Mutations in a minibinder designed against a type IV pilin

The target is the type IV pilin protein of Alkalimarinus sediminis.

Target sequence: MAYPSYTSHVNKTYRADAQADLLAAAQAAERFYTANFTYSGFSLGTAATDEYVNWSPSDGSSAKKRYTLTVVTATANTYTLRAIPTGGQTGDGAIEVDADGSRRWNPANDSTAAAGQTYW

Starting binder sequence: SAGRRQAIHMYEQLLQVIPAAILRDRLLQLIAEGKITRAQAKEFHASMVPIIDAIAKRGAQRQESHERVARRFRRVLAKRAKKLVAQ

The two are predicted to dock like this:
């Protein structure tokens, strides 16, 4: 296996952070579901009503984010959460997690992780 | 170490996802069949969350597969859902 370049290694590290943050956001969605018996209305952000932050790495400042976390859909019984690369992470591809456990990465598309791409 | 504990905690989080989906799908099915109300489903769901947490924690500590964790949860769910429907 070829040794990854510096940029590739940095992107991989931030992607791992975003995967962890997406899982934490998914757990927040499950807490919301337990309280409401619906995902409808689940939100990410910094407001008091938001269930998790909308950036990654979550342990850094939002000004230095490498991903924006977003709720793509949240219905009565489903959700899709997406991390969209930003700043230096641009071009690394979006990652997603669904309520059914599907976890996707599309390295060719920053805007969406189509089903059947790389799973994580 | 701190790194190992974090990795186990992340895997524990992953192991919760499929059991949570199984629970949700089963309760929706029971509602659709007219066997329980939404209020009963909400209360039952809340009672099952700690069980999912315990099964996922055990599975992560033992490095169990997602399939084995899901299978264990299905057994517990079947038993407890039967009691729910019977009341």

All structures and effects described here are computed predictions, and none has been measured in a laboratory.

Mutating binder glutamate 67 to arginine is expected to reduce affinity sharply. Glu67, in helix 3, has no steady contact with the target, yet the mutant cannot be placed with confidence. The contacts do not explain the loss, and the starting design remains the parent.

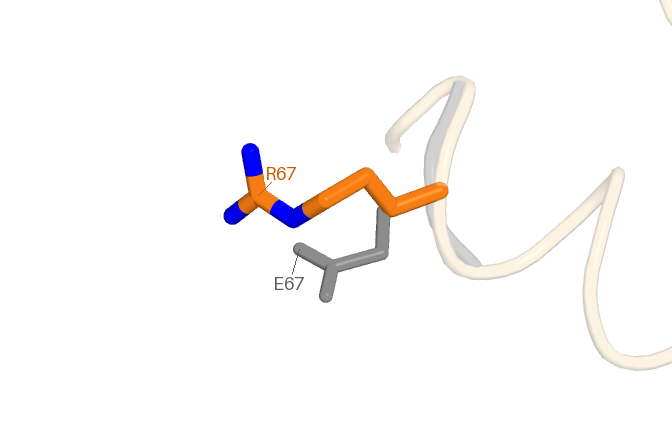
Glutamate 67 to arginine, with no target residue near enough to draw; in all close-ups the old side chain is gray, the new one orange and target residues blue. Here and below, any dashes link polar atoms that lie close in one sampled model; the discussion ignores those that don't recur across predictions.

Arginine 24 to asparagine, together with histidine 45 to tyrosine, is expected to reduce affinity greatly. In the parent, Arg24 of helix 1 forms a salt bridge with target Glu30, lies against Tyr33, Tyr39 and Asn77, and hydrogen bonds to Tyr39 and the backbone of Asn77 and Ala99. His45 of helix 2 rests on target Tyr33, Thr34 and Phe37. The mutant has no reliable pose. A short, neutral asparagine probably cannot replace the arginine, but either mutation could be responsible.

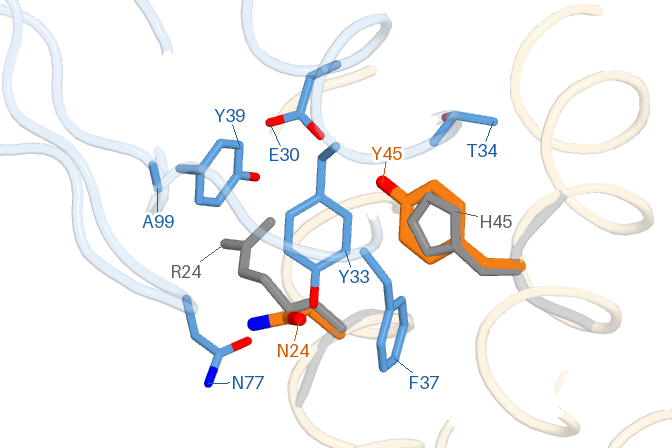
Arginine 24 to asparagine and histidine 45 to tyrosine, with target Glu30, Tyr33, Thr34, Phe37, Tyr39, Asn77 and Ala99.

A large reduction in affinity is expected from valine 17 to lysine. Val17, in helix 1, sits against target Gly101, and with lysine no convincing complex emerges. Glycine lets a neighbor approach the backbone closely, so this spot may leave a long, charged side chain with little room or water.

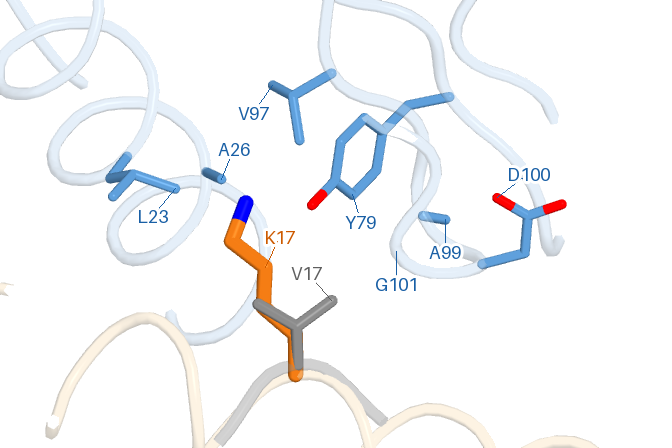
Valine 17 to lysine, with target Leu23, Ala26, Tyr79, Val97 and Gly101.

Glutamine 6 to arginine and glutamine 16 to arginine, both in helix 1, are together expected to enhance affinity. Position 6 makes no lasting target contact in either form. Arg16 leans on target Gln27 where Gln16 made a hydrogen bond, and binder Leu27 loses its packing on target Phe37. These changes do not clearly explain the gain, and neither arginine can be credited alone. Both are carried forward in the new parent.

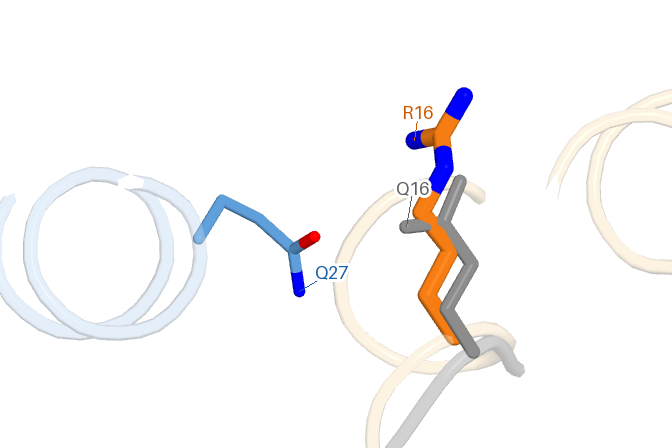
Glutamine 16 to arginine, with target Gln27.

Alanine 2 to glutamate is expected to leave affinity about the same. Neither residue engages the target from the start of helix 1. Elsewhere, binder Val17 and Leu27 settle onto target Gly101 and Phe37 respectively, while binder Met10 leaves target Ala20. The mutation is not kept.

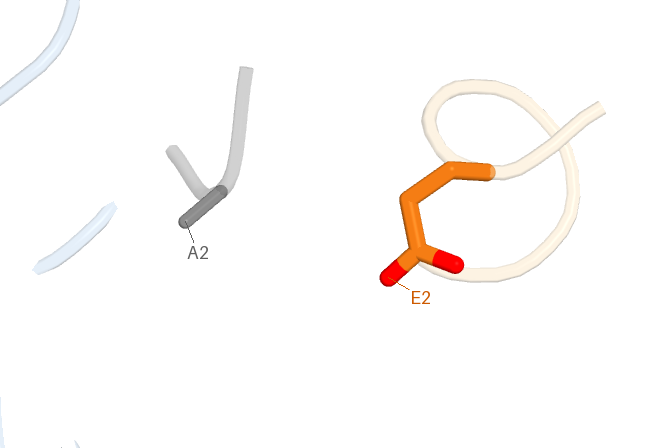
Alanine 2 to glutamate, with no target residue near enough to draw.

With isoleucine 18 to threonine, affinity is expected to fall steeply. Ile18, in helix 1, only grazes target Asp100 and Gly101, but the mutant has no dependable pose. Such marginal contacts do not account for so large an effect.

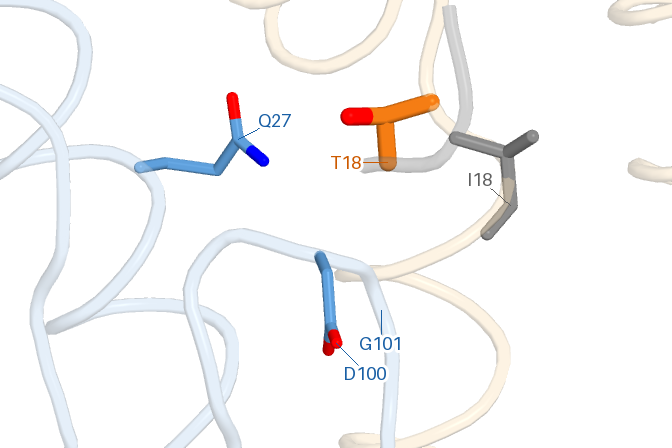
Isoleucine 18 to threonine, with target Gln27, Asp100 and Gly101.

Returning arginine 16 to glutamine while mutating alanine 41 to phenylalanine is expected to reduce affinity severely. In the parent, Arg16 touches target Gln27 and Ala41 of helix 2 touches target Phe37; the mutant's position is uncertain. The starting design accommodates Gln16, so crowding of Phe37 by the new ring is the likelier cause, although it is not tested alone.

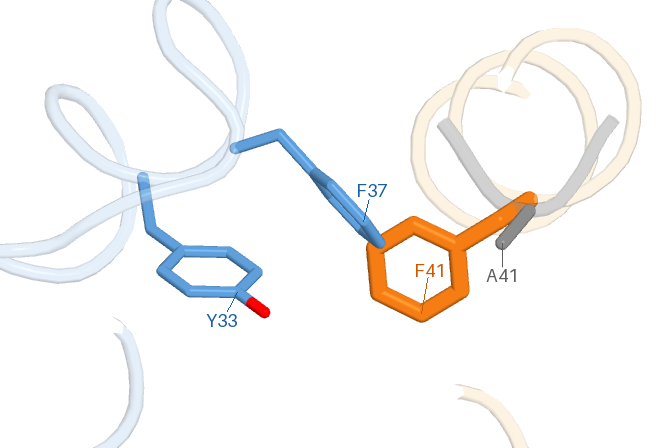
Alanine 41 to phenylalanine, with target Tyr33 and Phe37.

Leucine 14 to arginine is expected to reduce affinity. Leu14, in helix 1, packs against target Leu23 and Arg103. The arginine retains Leu23 and hydrogen bonds to the backbone of Trp120, but brings its positive charge close to that of Arg103. Binder Arg6 gains a salt bridge with target Asp17 and binder Val17 meets target Gly101, while Arg24 loses its bridge to target Glu30. A positive charge seems a poor substitute for leucine here, and the parent stands.

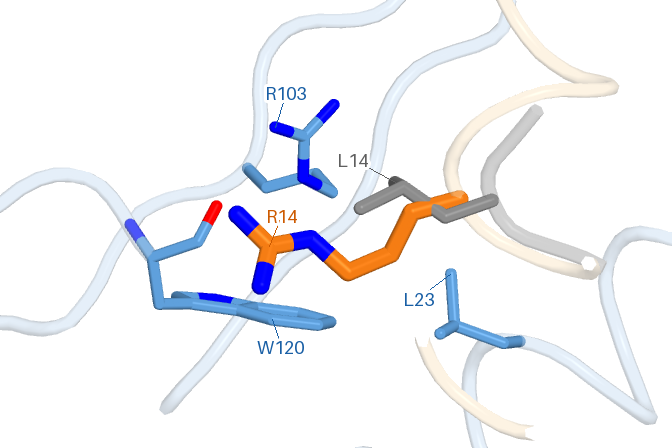
Leucine 14 to arginine, with target Leu23, Arg103 and Trp120.

Little change in affinity is expected from methionine 10 to threonine combined with isoleucine 18 to glutamine. The contact of Met10, in helix 1, with target Ala20 disappears, and neither new residue touches the target steadily. Arg24 also loses its bridge to target Glu30 and its packing on Tyr39. Since glutamine is tolerated at position 18 in this pair, polarity alone is unlikely to explain the threonine result there. Neither mutation is retained.

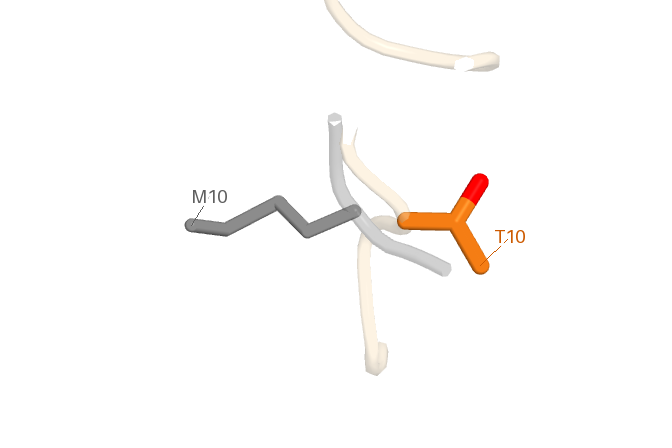
Methionine 10 to threonine, with no target residue near enough to draw.

Histidine 45 to lysine is expected to reduce affinity markedly. The histidine ring lies against target Tyr33, Thr34 and Phe37, whereas the lysine mutant finds no credible pose. A flexible, charged chain is probably a poor match for this largely aromatic patch.

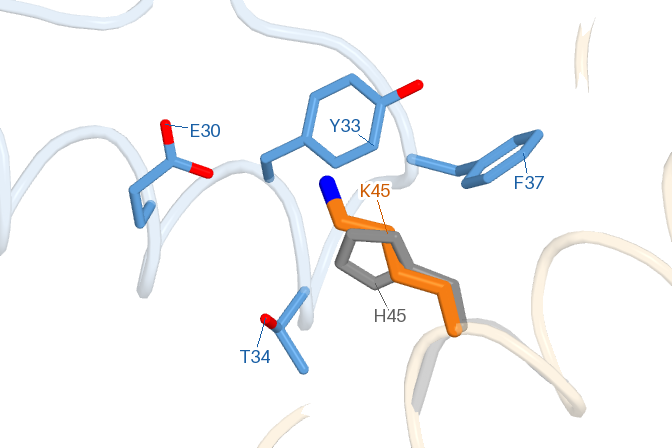
Histidine 45 to lysine, with target Glu30, Tyr33, Thr34 and Phe37.

Valine 17 to isoleucine is expected to enhance affinity greatly. In the current parent, Val17 only brushes target Gln27, Asp98, Ala99 and Gly101, while Ile17 packs against Gly101. The extra methylene plausibly fills a small gap without the charge that lysine brings. This mutant becomes the parent.

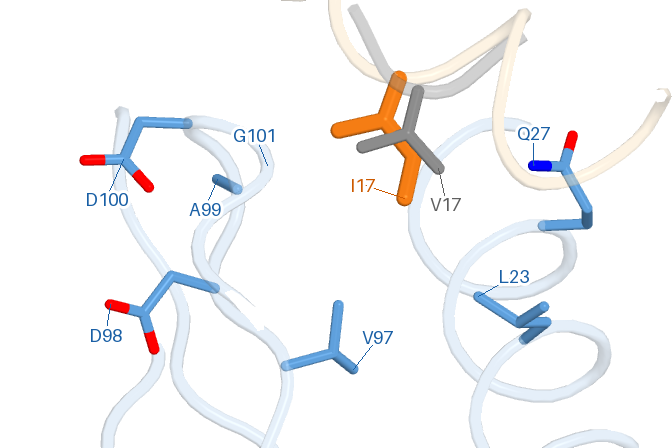
Valine 17 to isoleucine, with target Leu23, Gln27, Asp98, Ala99 and Gly101.

Pairing leucine 14 to lysine with leucine 27 to arginine is expected to reduce affinity substantially. Lys14 keeps target Leu23 but trades Arg103 for Trp120. Arg27, in helix 1, hydrogen bonds to target Tyr33 and lies against Tyr33 and Phe37, where leucine scarcely reached Phe37. Binder Ala21 and Arg24 gain packing on target Asp100 and Ala99 respectively. However, Arg24 no longer packs on target Tyr39, binder Ala41 leaves target Phe37, and binder Lys42 loses its hydrogen bond to the backbone of target Ala35. The result is consistent with position 14 disfavoring positive charge, though Arg27 may contribute by unsettling helix 2.

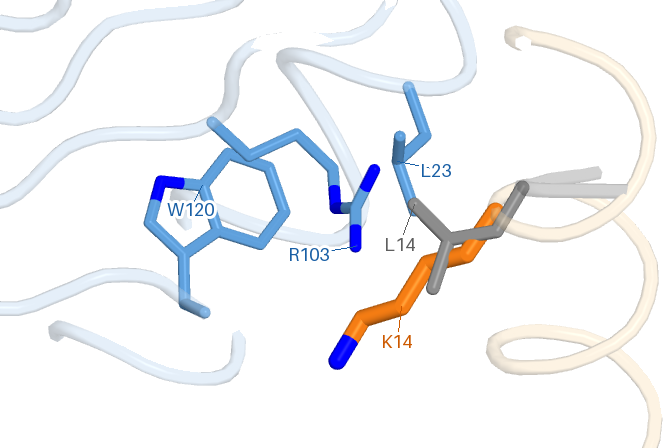
Leucine 14 to lysine, with target Leu23, Arg103 and Trp120.

On its own, histidine 45 to tyrosine is expected to cause a large reduction in affinity. No trustworthy pose replaces the one in which His45 meets target Tyr33, Thr34 and Phe37. The larger ring may be hard to seat in this parent, and the earlier loss with Asn24 cannot be assigned to the asparagine alone.

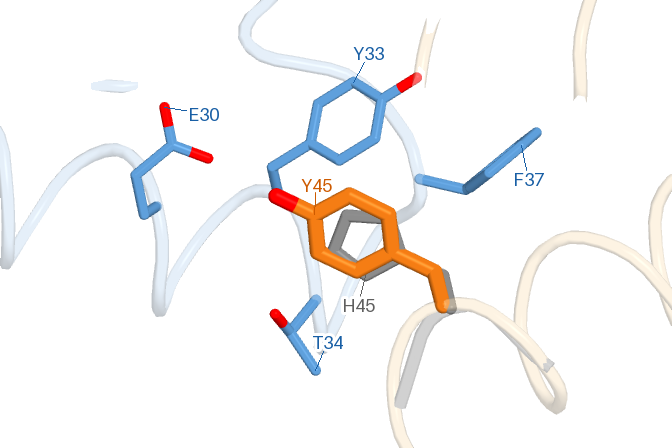
Histidine 45 to tyrosine, with target Glu30, Tyr33, Thr34 and Phe37.

Histidine 45 to tyrosine with glutamate 67 to arginine is expected to reduce affinity heavily. The binder adopts a different pose, in which Tyr45 keeps only target Phe37 of the histidine's partners and Arg67, like the glutamate, makes no steady contact. Each mutation is also unfavorable alone, and the parent is unchanged.

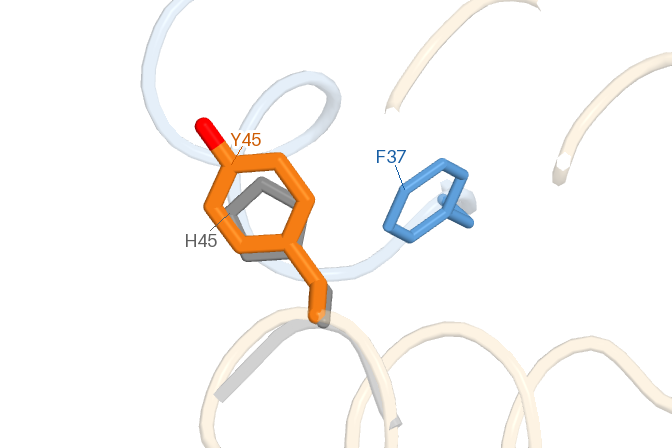
Histidine 45 to tyrosine, with target Phe37.

Affinity is expected to hold roughly steady with alanine 46 to lysine. Ala46, in helix 2, just reaches target Thr34, and the lysine packs against it. This added contact brings no evident benefit, and alanine stays.

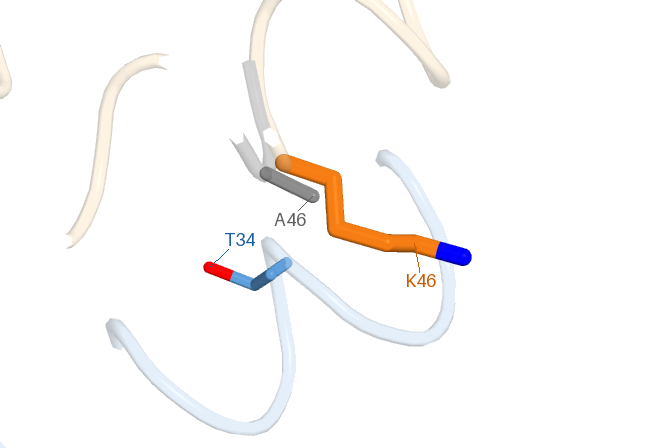
Alanine 46 to lysine, with target Thr34.

Histidine 66 to glutamate is expected to enhance affinity. His66, in helix 3, hardly touches target Arg103, whereas Glu66 forms a salt bridge with it. The complementary charge probably explains the gain, which comes even though binder Ile17 loses its packing on target Gly101. Glu66 joins the parent.

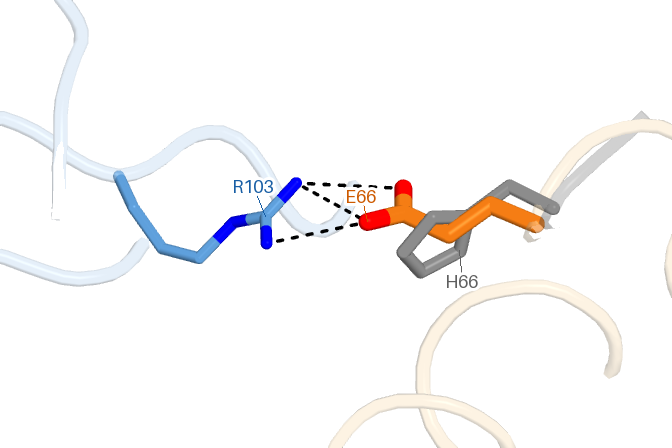
Histidine 66 to glutamate, with target Arg103.

Aspartate 25 to arginine together with histidine 45 to tyrosine is expected to have little effect on affinity. Position 25, in helix 1, has no steady target contact before or after. Tyr45 preserves the contacts with target Tyr33, Thr34 and Phe37 and adds a hydrogen bond to Glu30, while binder Arg24 stops packing on target Asn77. Tyrosine can therefore fit in some settings, but whether Arg25 or the inherited Glu66 permits this is unresolved. The pair is not adopted.

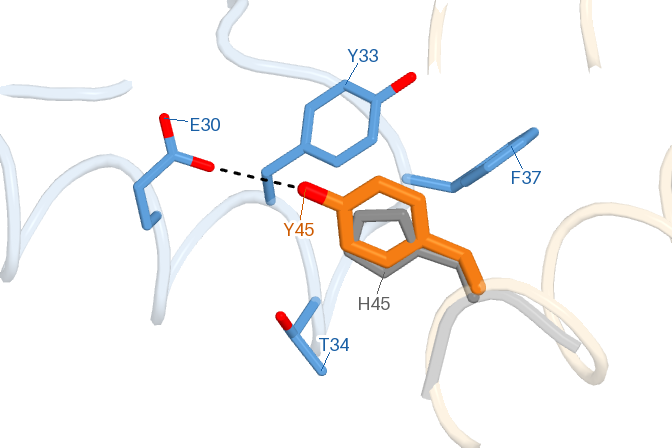
Histidine 45 to tyrosine, with target Glu30, Tyr33, Thr34 and Phe37.

In the parent carrying Glu66, alanine 46 to lysine is expected to leave affinity essentially unchanged. Here lysine, like alanine, only skims target Thr34, suggesting a tolerant position at the rim of the interface. Alanine is again retained.

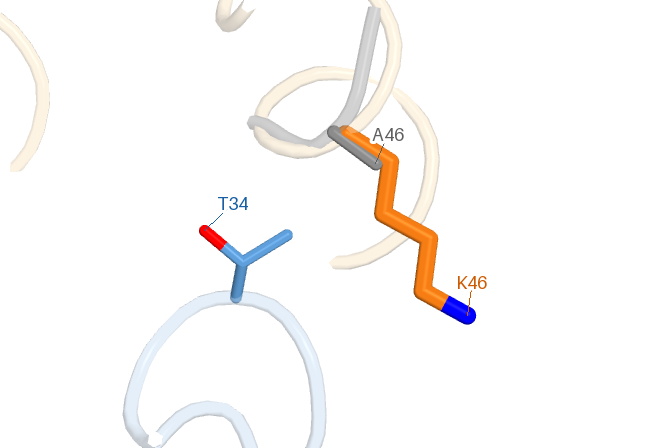
Alanine 46 to lysine, with target Thr34.

No appreciable change in affinity is expected from tyrosine 11 to leucine. Neither side chain at this helix 1 position holds a contact with the target. Binder Arg16 gains a hydrogen bond to target Gln27, Ile17 returns to target Gly101, and binder Arg38 hydrogen bonds to the backbone of target Phe37, all without a net advantage. The parent keeps Tyr11.

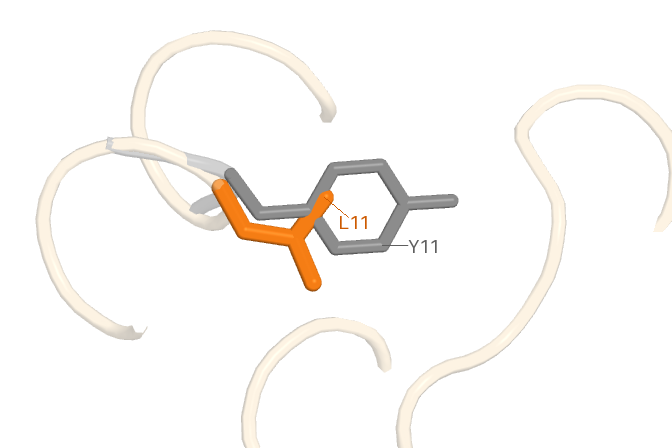
Tyrosine 11 to leucine, with no target residue near enough to draw.

The best design overall carries glutamine 6 to arginine, glutamine 16 to arginine, valine 17 to isoleucine and histidine 66 to glutamate. Its interface is modelled with confidence, and it is expected to have much greater affinity than the starting design.

Final binder sequence: SAGRRRAIHMYEQLLRIIPAAILRDRLLQLIAEGKITRAQAKEFHASMVPIIDAIAKRGAQRQESEERVARRFRRVLAKRAKKLVAQ

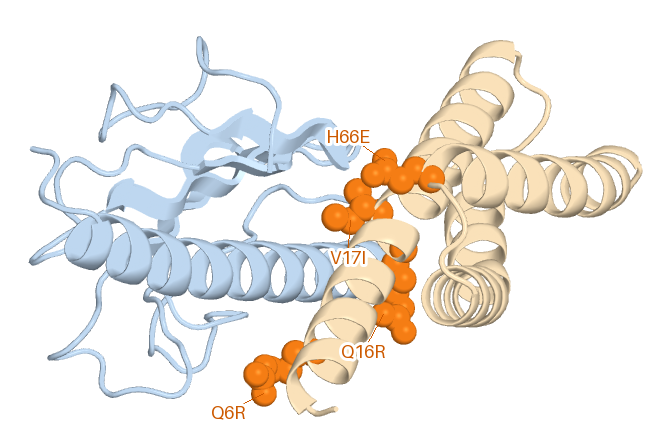
The final complex, with the target pale blue, the binder pale orange and side chains that differ from the start as orange spheres.

Against this target, the predictions favor nonpolar side chains along helix 1: leucine at 14 against target Leu23 and Arg103, and isoleucine at 17 near Gly101. Binder Met10 and Gln13 also cover target Leu23, although Met10 appears replaceable. Arginine at 16, beside target Gln27, is favored as a pair with arginine at 6. Binder Arg24 reaches target Tyr33, Tyr39, Asn77 and Ala99 through packing and hydrogen bonds, while its salt bridge to Glu30 is absent from the final model. In helix 2, binder Arg38, Ala41, Lys42 and His45 surround target Phe37, with histidine the most dependable choice at 45 and a small residue probably safest at 41. In helix 3, glutamate at 66 complements target Arg103.

The predictions disfavor positive charge at binder position 14, lysine at 17 or 45, and, in most settings tried, tyrosine at 45. Threonine at 18 and arginine at 67 are also disfavored, for reasons the contacts do not reveal, while the mutations tried at 2, 11 and 46 make little predicted difference.